# Editing a minibinder against a four helix bundle protein

The target is a four helix bundle protein from Roseisolibacter agri.

Target sequence: MQPARRPSQPAVSFRDLRVWQEAIKLVVDVRPLCANLRQSRHWDLADQLRRAARSVHANLAEGWGRRTVRDRAKFYTESWSSLQEVETLLIEASTDDCTPAELLQPCIRRVHNTTRLLSAFRRATREKTESAEAEDGTAEDGTASNDEA

Starting binder: MSKLYELAFEALDLAEEIIKLKKEGKDSSELEKKFNEVLEELKEEAKKEKEKGNKYAQYIDASSSILAPGEAHPGDVSYFRRMFKRFLEVEQQ

Co-folded model of the target and the binder:
């Protein structure tokens, strides 16, 4: 069997995803905040923030490489969880006397931009999963939460 | 309710109105000037509140500044309104 000669879908790397690009910028934005936290001897908080920010884009790339829509959705949920972790760590950082608002502002903005993009991205992936399960005749109630998530 | 939260909710209300005017293609420059004035007051009030032990004051200030005209999204207004209401509820307990 030979593949038909038709236009292939352009290769879309995870690098072309707006949500991934925003998540990379989050890593850049947290660096000055992490440096400030280390100078204030909040070593564990700085390390947790760095790791959580990294996990956002890493899980997006991992999910993009998965073959099934269901596997993709699993990694995108992990990315979402990491992004929520970043936000709570930013709130914790803001309670430190030595944390300037100027370092927090770009991080908060980036988290919310990324959250908006990721929510839309996850919704689209969830819809594909529901369609694939319906076509397979194995759709189940209680698959991925409804649209209010 | 403290002046910090009054200013924070005023900033949210202004941001929401500015977004509506921009969506309608209407001039929002006067509201944008008022928004910036509210942000300057909020910054000073957040410093006072942090000194009094309000652990959310700096986050409220930093969050409100991202609502700046041209940068804010409607979803951000809704989100921070809920978050600031929750912070207020926690502090009143």
């Amino acid at each position: 069997m030979q593949p038909a000669r038709r236009p292939s879908q352009p290769a879309v790397s995870f690098r072309d995803l707006r949500v991934w690009q925003e998540a990379i910028k989050l890593v850049v934005d947290v660096r000055p905040l992490c440096a400030n936290l280390r100078q204030s001897r909040h070593w564990d908080l700085a390390d947790q923030l760095r790791r959580a920010a990294r996990s956002v884009h890493a899980n997006l790339a991992e999910g993009w490489g998965r073959r099934t829509v269901r596997d993709r959705a699993k990694f995108y949920t992990e990315s979402w969880s990491s992004l929520q972790e970043v936000e709570t760590l930013l709130i914790e950082a803001s309670t430190d006397d030595c944390t300037p608002a100027e370092l927090l502002q770009p991080c908060i903005r980036r988290v919310h931009n990324t959250t908006r993009l990721l929510s839309a991205f996850r919704r689209a992936t969830r819809e594909k999963t529901e369609s694939a399960e319906a076509e397979d005749g194995t759709a189940e109630d209680g698959t991925a939460s409804n649209d209010e998530a | 309710m403290s002046k910090l939260y009054e200013l924070a909710f005023e900033a949210l209300d202004l941001a929401e109105e500015i977004i509506k005017l921009k969506k309608e293609g209407k001039d929002s420059s006067e509201l944008e000037k008022k928004f910036n004035e509210v942000l300057e007051e909020l910054k000073e009030e957040a410093k006072k509140e942090k000194e009094k032990g309000n652990k959310y004051a700096q986050y409220i200030d930093a969050s409100s500044s991202i609502l700046a005209p041209g940068e804010a999204h409607p979803g951000d207004v809704s989100y921070f309104r809920r978050m600031f209401k929750r912070f207020l509820e926690v502090e009143q307990q």

No experiments stand behind these structures or binding outcomes; all are predictions.

## D61F, S65R and Q92K

With D61F, S65R and Q92K introduced, the prediction is better binding than the starting design. On the binder's third helix, Asp61 only grazes the target's Ala101, whereas Phe61 packs against it, a plausible match of nonpolar groups. Arg65 keeps the serine's hydrogen bond to the target's Gln105 and also lays its longer side chain against that residue. Position 92 has no lasting contact either way. No single edit can claim the gain, and all three carry forward as the current lead.

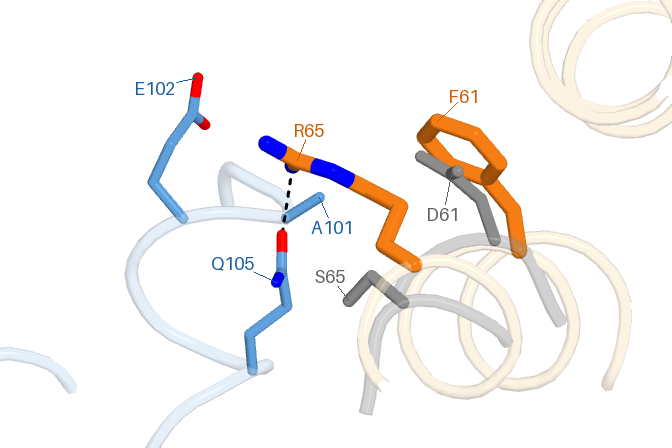
S65R and D61F beside the target's Ala101, Glu102 and Gln105, with old side chains gray, new ones orange and target residues blue. These views use one predicted model apiece and draw its polar contacts as dashes; the text follows the consensus of the predictions, so the two can differ.

## E51A and I66L

Following E51A and I66L, the complex shows improved predicted binding. Position 51, on the second helix, stays clear of the target. On the third helix, Leu66 packs against the target's Gln105, Ile108 and Arg109, just as isoleucine does. Leucine and alanine both suit helices, which may help, but the contacts don't explain the gain. Both edits join the current lead.

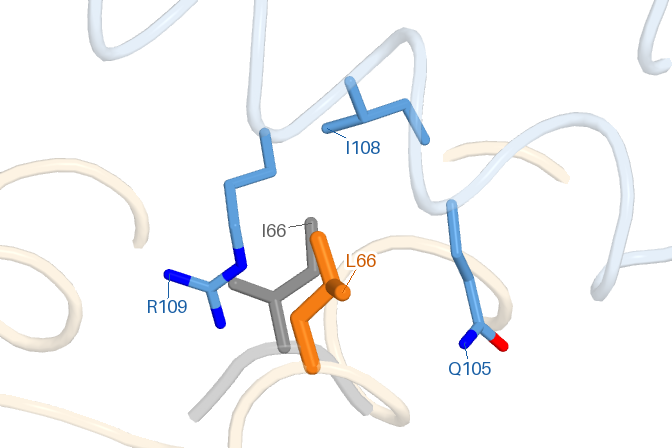
I66L with the target's Gln105, Ile108 and Arg109.

## Y56N

Next is Y56N, and the computed verdict is a loss. The binder's Tyr56, early in the third helix, rests against the target's Ile91, which asparagine hardly reaches. A small polar amide is probably poor cover for this hydrophobic side chain. Tyrosine stays.

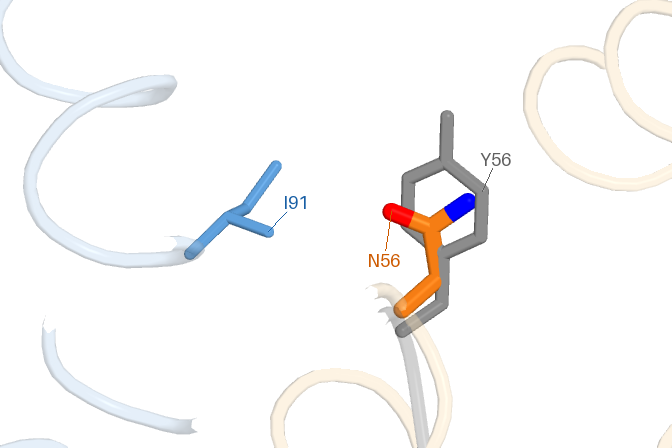
Y56N beside the target's Ile91.

## G75D and F80W

The variant with G75D and F80W is predicted to be a much worse binder than the current lead. Trp80, on the fourth helix, packs on the target's Ile108 as phenylalanine does. In the preceding loop, Gly75 brushes the target's His112, while Asp75 brushes Arg116. The loop may need glycine's flexibility, or tryptophan may be too bulky, but the contacts don't settle it. Neither edit is kept.

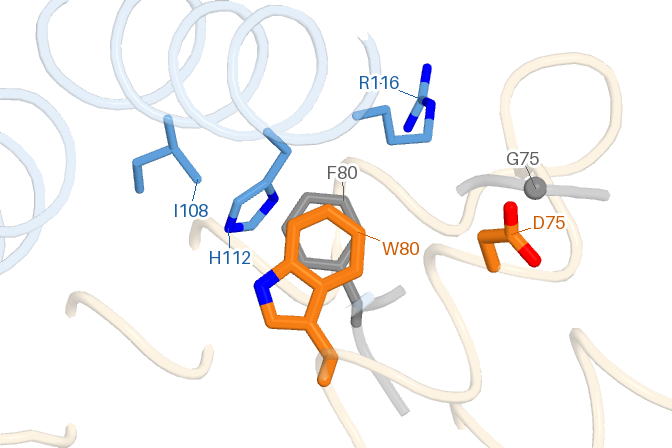
F80W and G75D with the target's Ile108, His112 and Arg116.

## L21A

With L21A, modelled binding holds about steady. This position on the binder's first helix has no lasting target contact with either side chain, which likely explains the indifference. The current lead keeps leucine.

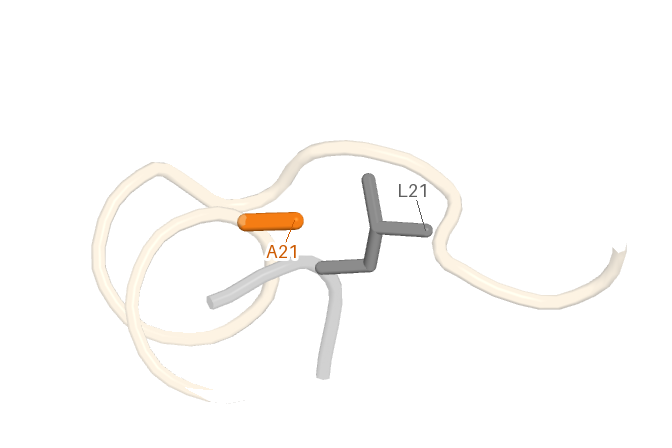
L21A, with no target residue near enough to draw.

## Y59W, F61M and Y79H

Computationally, the binder carrying Y59W, F61M and Y79H falls far below the current lead. The binder's Tyr59 lies across the target's Leu90, Ile91, Ser94 and Ile108; tryptophan keeps these and reaches Glu87. His79 still packs on the target's His112 and adds a hydrogen bond to Glu87.

Met61, however, lets go of the target's Ala101, and the binder's Ala62 loses its packing on Leu104. The larger ring at 59 may displace the third helix, or methionine may replace the ring at 61 poorly. All three edits are dropped.

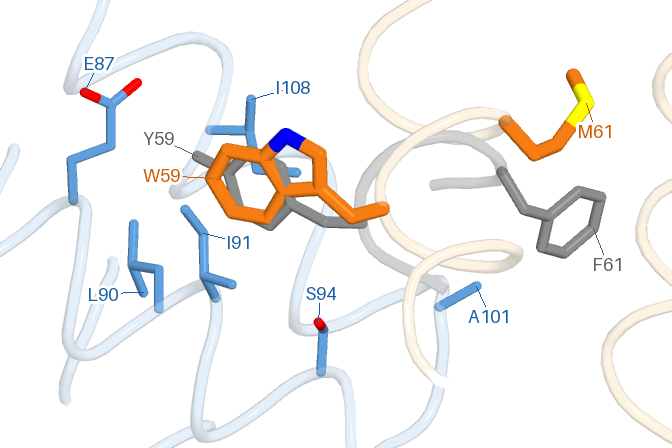
Y59W and F61M with the target's Glu87, Leu90, Ile91, Ser94, Ala101 and Ile108.

## F87L

If F87L is introduced, the forecast is sharply impaired binding. The binder's Phe87, on the fourth helix, packs against the target's Ile91, and leucine makes no lasting contact. Both are hydrophobic, so the ring's reach and shape seem to matter. Phenylalanine stays.

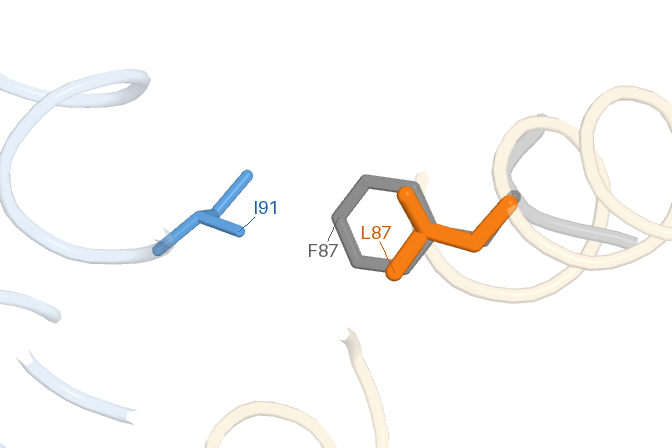
F87L beside the target's Ile91.

## F61Y, S63V and F87Y

Following F61Y, S63V and F87Y, predicted binding drops steeply. The binder's Tyr87 keeps the packing on the target's Ile91 and adds a hydrogen bond to the target's Glu87. Val63 packs on the target's Ile108, which serine only skims, but Tyr61 loses Ala101. That lost contact or crowding at 63 could be responsible, and new hydroxyls can be costly to bury. The edits aren't separated, and none is kept.

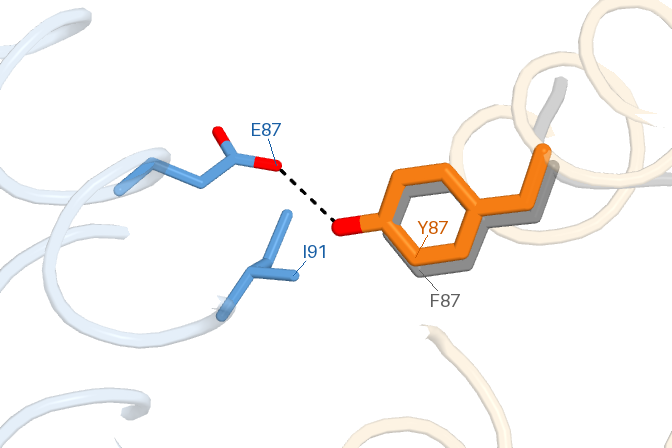
F87Y with the target's Glu87 and Ile91.

## Q58W

For Q58W, the computed verdict is a large gain. In the current lead, Gln58 on the third helix packs only against the target's Ser94. Tryptophan spans Ser94 and Ala101 and hydrogen bonds to the backbone of Thr99, in the loop between the target's helices. Its broad ring and NH donor appear well suited to a spot that offers both packing surface and exposed backbone.

Nearby, the binder's Lys50 trades a salt bridge with the target's Asp97 for a hydrogen bond to the Ser94 backbone. Q58W joins the current lead.

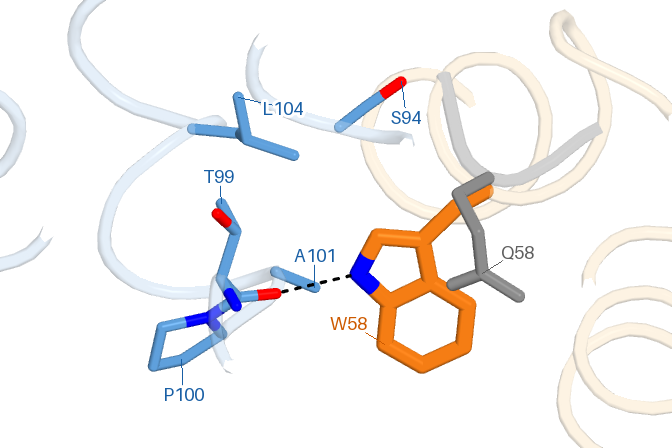
Q58W with the target's Ser94, Thr99, Pro100, Ala101 and Leu104.

## W58Q and R65S

The variant with W58Q and R65S, which restores two starting residues, is a worse binder than the current lead by prediction. Gln58 holds the hydrogen bond to the target's Thr99 backbone but packs on Leu104 instead of Ser94 and Ala101, suggesting that tryptophan offers more than that bond. Ser65 still hydrogen bonds to the target's Gln105, but gives up arginine's packing and the salt bridge it makes to Glu102 in the current lead. Arginine's own share is uncertain, and both reversions are dropped.

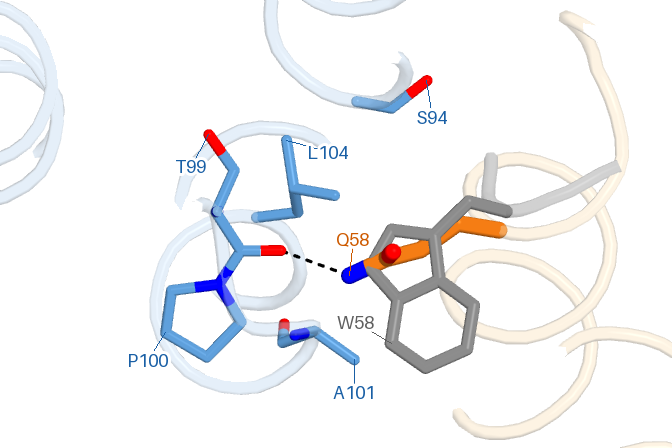
W58Q with the target's Ser94, Thr99, Pro100, Ala101 and Leu104.

## K50A, K55L and A72K

With K50A, K55L and A72K, modelled binding deteriorates badly. Lys50, on the second helix, hydrogen bonds to the target's backbone at Ser94 and Asp96 and packs on Thr95; alanine does none of this. The binder's Trp58 also loses its hold on Thr99 and Ala101. The edits at 55 and 72 sit in loops with marginal contact at most, so losing the Lys50 anchor is the likeliest cause, though it isn't tested alone. The current lead stands.

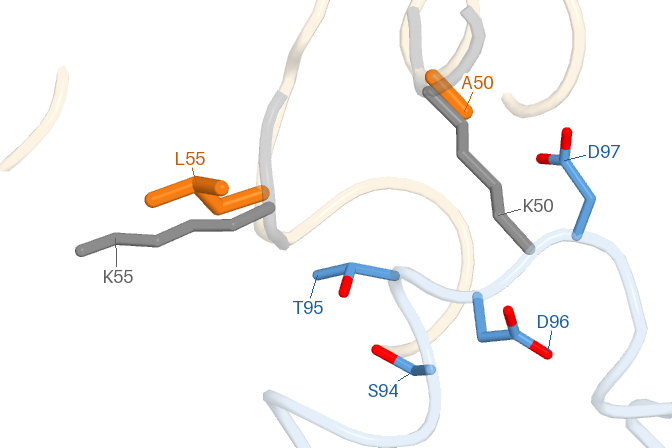
K50A and K55L with the target's Ser94, Thr95, Asp96 and Asp97.

## L66P, Y79D and R86D

Computationally, the binder carrying L66P, Y79D and R86D compares very unfavorably with the current lead. Pro66 loses leucine's contact with the target's Ile108, and neighboring Arg65 loses its bonds to Glu102 and Gln105. Proline lacks a backbone NH and may distort the third helix. Asp79 gains a salt bridge to the target's Arg116, evidently not enough to rescue the design, while position 86 has no lasting contact before or after. None is kept.

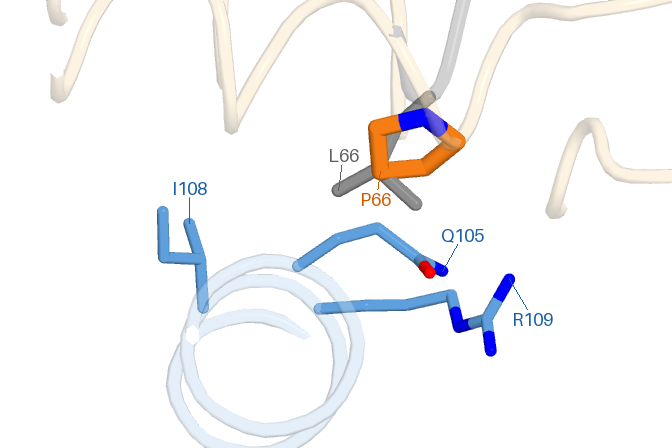
L66P with the target's Gln105, Ile108 and Arg109.

## W58S

If W58S is introduced, expected binding is far weaker. Serine still touches the target's Ser94 but reaches neither Thr99 nor Ala101, and the binder's Phe61 slips off Ala101 too. With glutamine also inferior here, a large ring seems to help seat this part of the helix. Tryptophan stays.

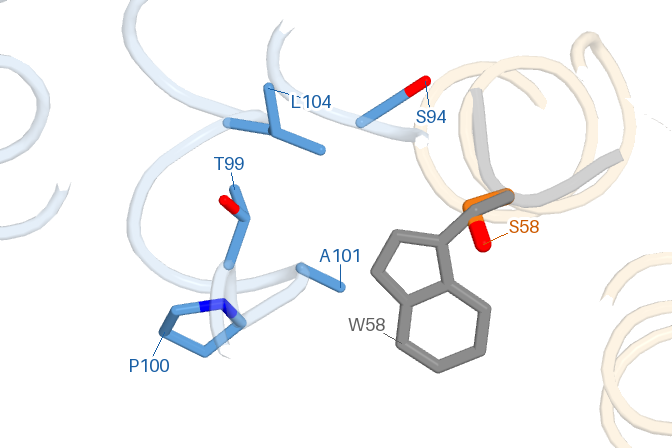
W58S with the target's Ser94, Thr99, Pro100, Ala101 and Leu104.

## F80I

Following F80I, predicted binding is essentially unchanged. Isoleucine gives up phenylalanine's packing on the target's Ile108, so that contact looks dispensable, perhaps because the binder's Tyr59 and Leu66 also cover Ile108. The current lead keeps phenylalanine.

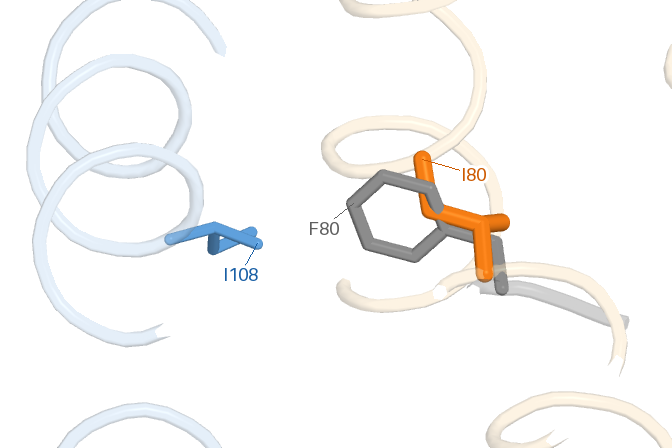
F80I beside the target's Ile108.

## Y56E, Y79M and F80A

For Y56E, Y79M and F80A, the computed verdict is a heavy loss. Glu56 scarcely meets the target's Ile91, echoing asparagine at this position. Met79 keeps the target's His112 and adds Thr115, while Ala80 leaves Ile108, and the binder's loop residues Glu71 and His73 release Arg109. Uncovering Ile91 probably contributes, and alanine may leave a cavity that isoleucine would fill. All three edits are dropped.

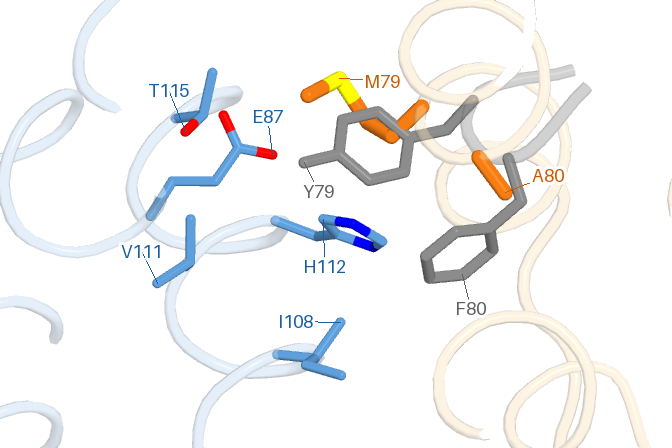
Y79M and F80A with the target's Glu87, Ile108, Val111, His112 and Thr115.

## S63N and R82I

The variant with S63N and R82I is predicted to bind much worse than the current lead. Asn63, on the third helix, packs on the target's Ile108, which serine barely reaches, and position 82 has no lasting target contact either way. Asparagine may crowd the site or bury a polar group against a hydrophobic one. Valine here also appears in a losing design, but neither is tested alone. Both edits are dropped.

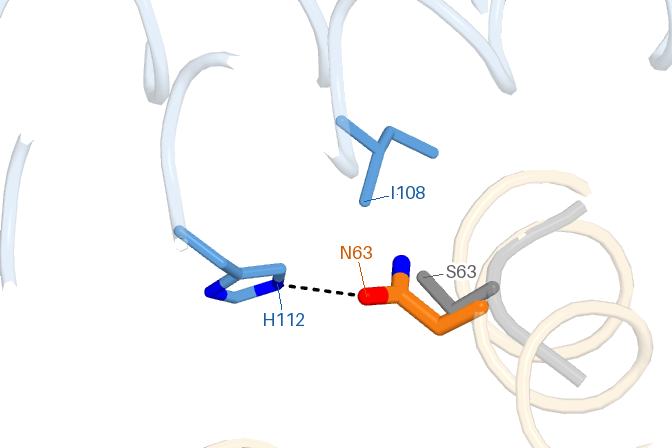
S63N with the target's Ile108 and His112.

## What this target wants

The best design overall carries E51A, Q58W, D61F, S65R, I66L and Q92K. It is predicted to bind far better than the start, with a confidently modelled interface.

Final binder: MSKLYELAFEALDLAEEIIKLKKEGKDSSELEKKFNEVLEELKEEAKKEKAKGNKYAWYIFASSRLLAPGEAHPGDVSYFRRMFKRFLEVEKQ

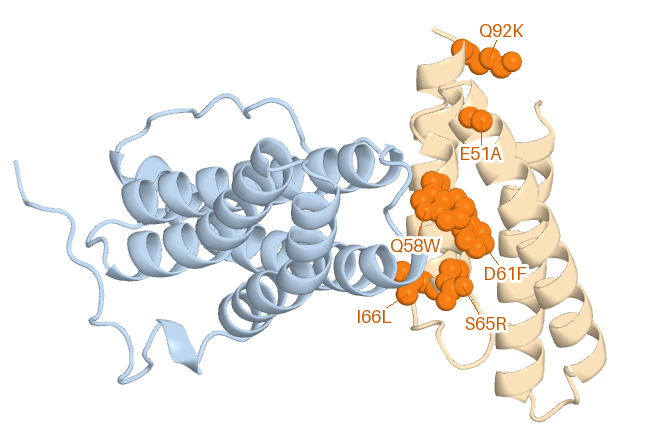
The final complex, with the target pale blue, the binder pale orange and side chains that differ from the start as orange spheres.

The predictions favor aromatic cover for the target's nonpolar surface. The clearest evidence, from single edits, is for the binder's Trp58 at the target's Ser94, Thr99 and Ala101, and for Tyr56 and Phe87 against Ile91. The favored design also places Tyr59 across Leu90, Ile91 and Ile108, Phe61 on Ala101 and Leu66 on Ile108, though their separate contributions are untested. Position 80 tolerates isoleucine as well as phenylalanine.

Around this core, the models favor polar partners: the binder's Lys50 for the target's backbone at Ser94 and Asp96, Arg65 for Glu102 and Gln105, and Glu71, His73 and Asp76 for Arg109.

They argue against shrinking the rings at 56, 58 and 87 and, less certainly, against removing Lys50, enlarging Ser63 or putting proline at 66. New bonds to the target's Glu87 or Arg116 do not rescue the designs that gain them, so the predictions favor protecting the packing before adding polar contacts.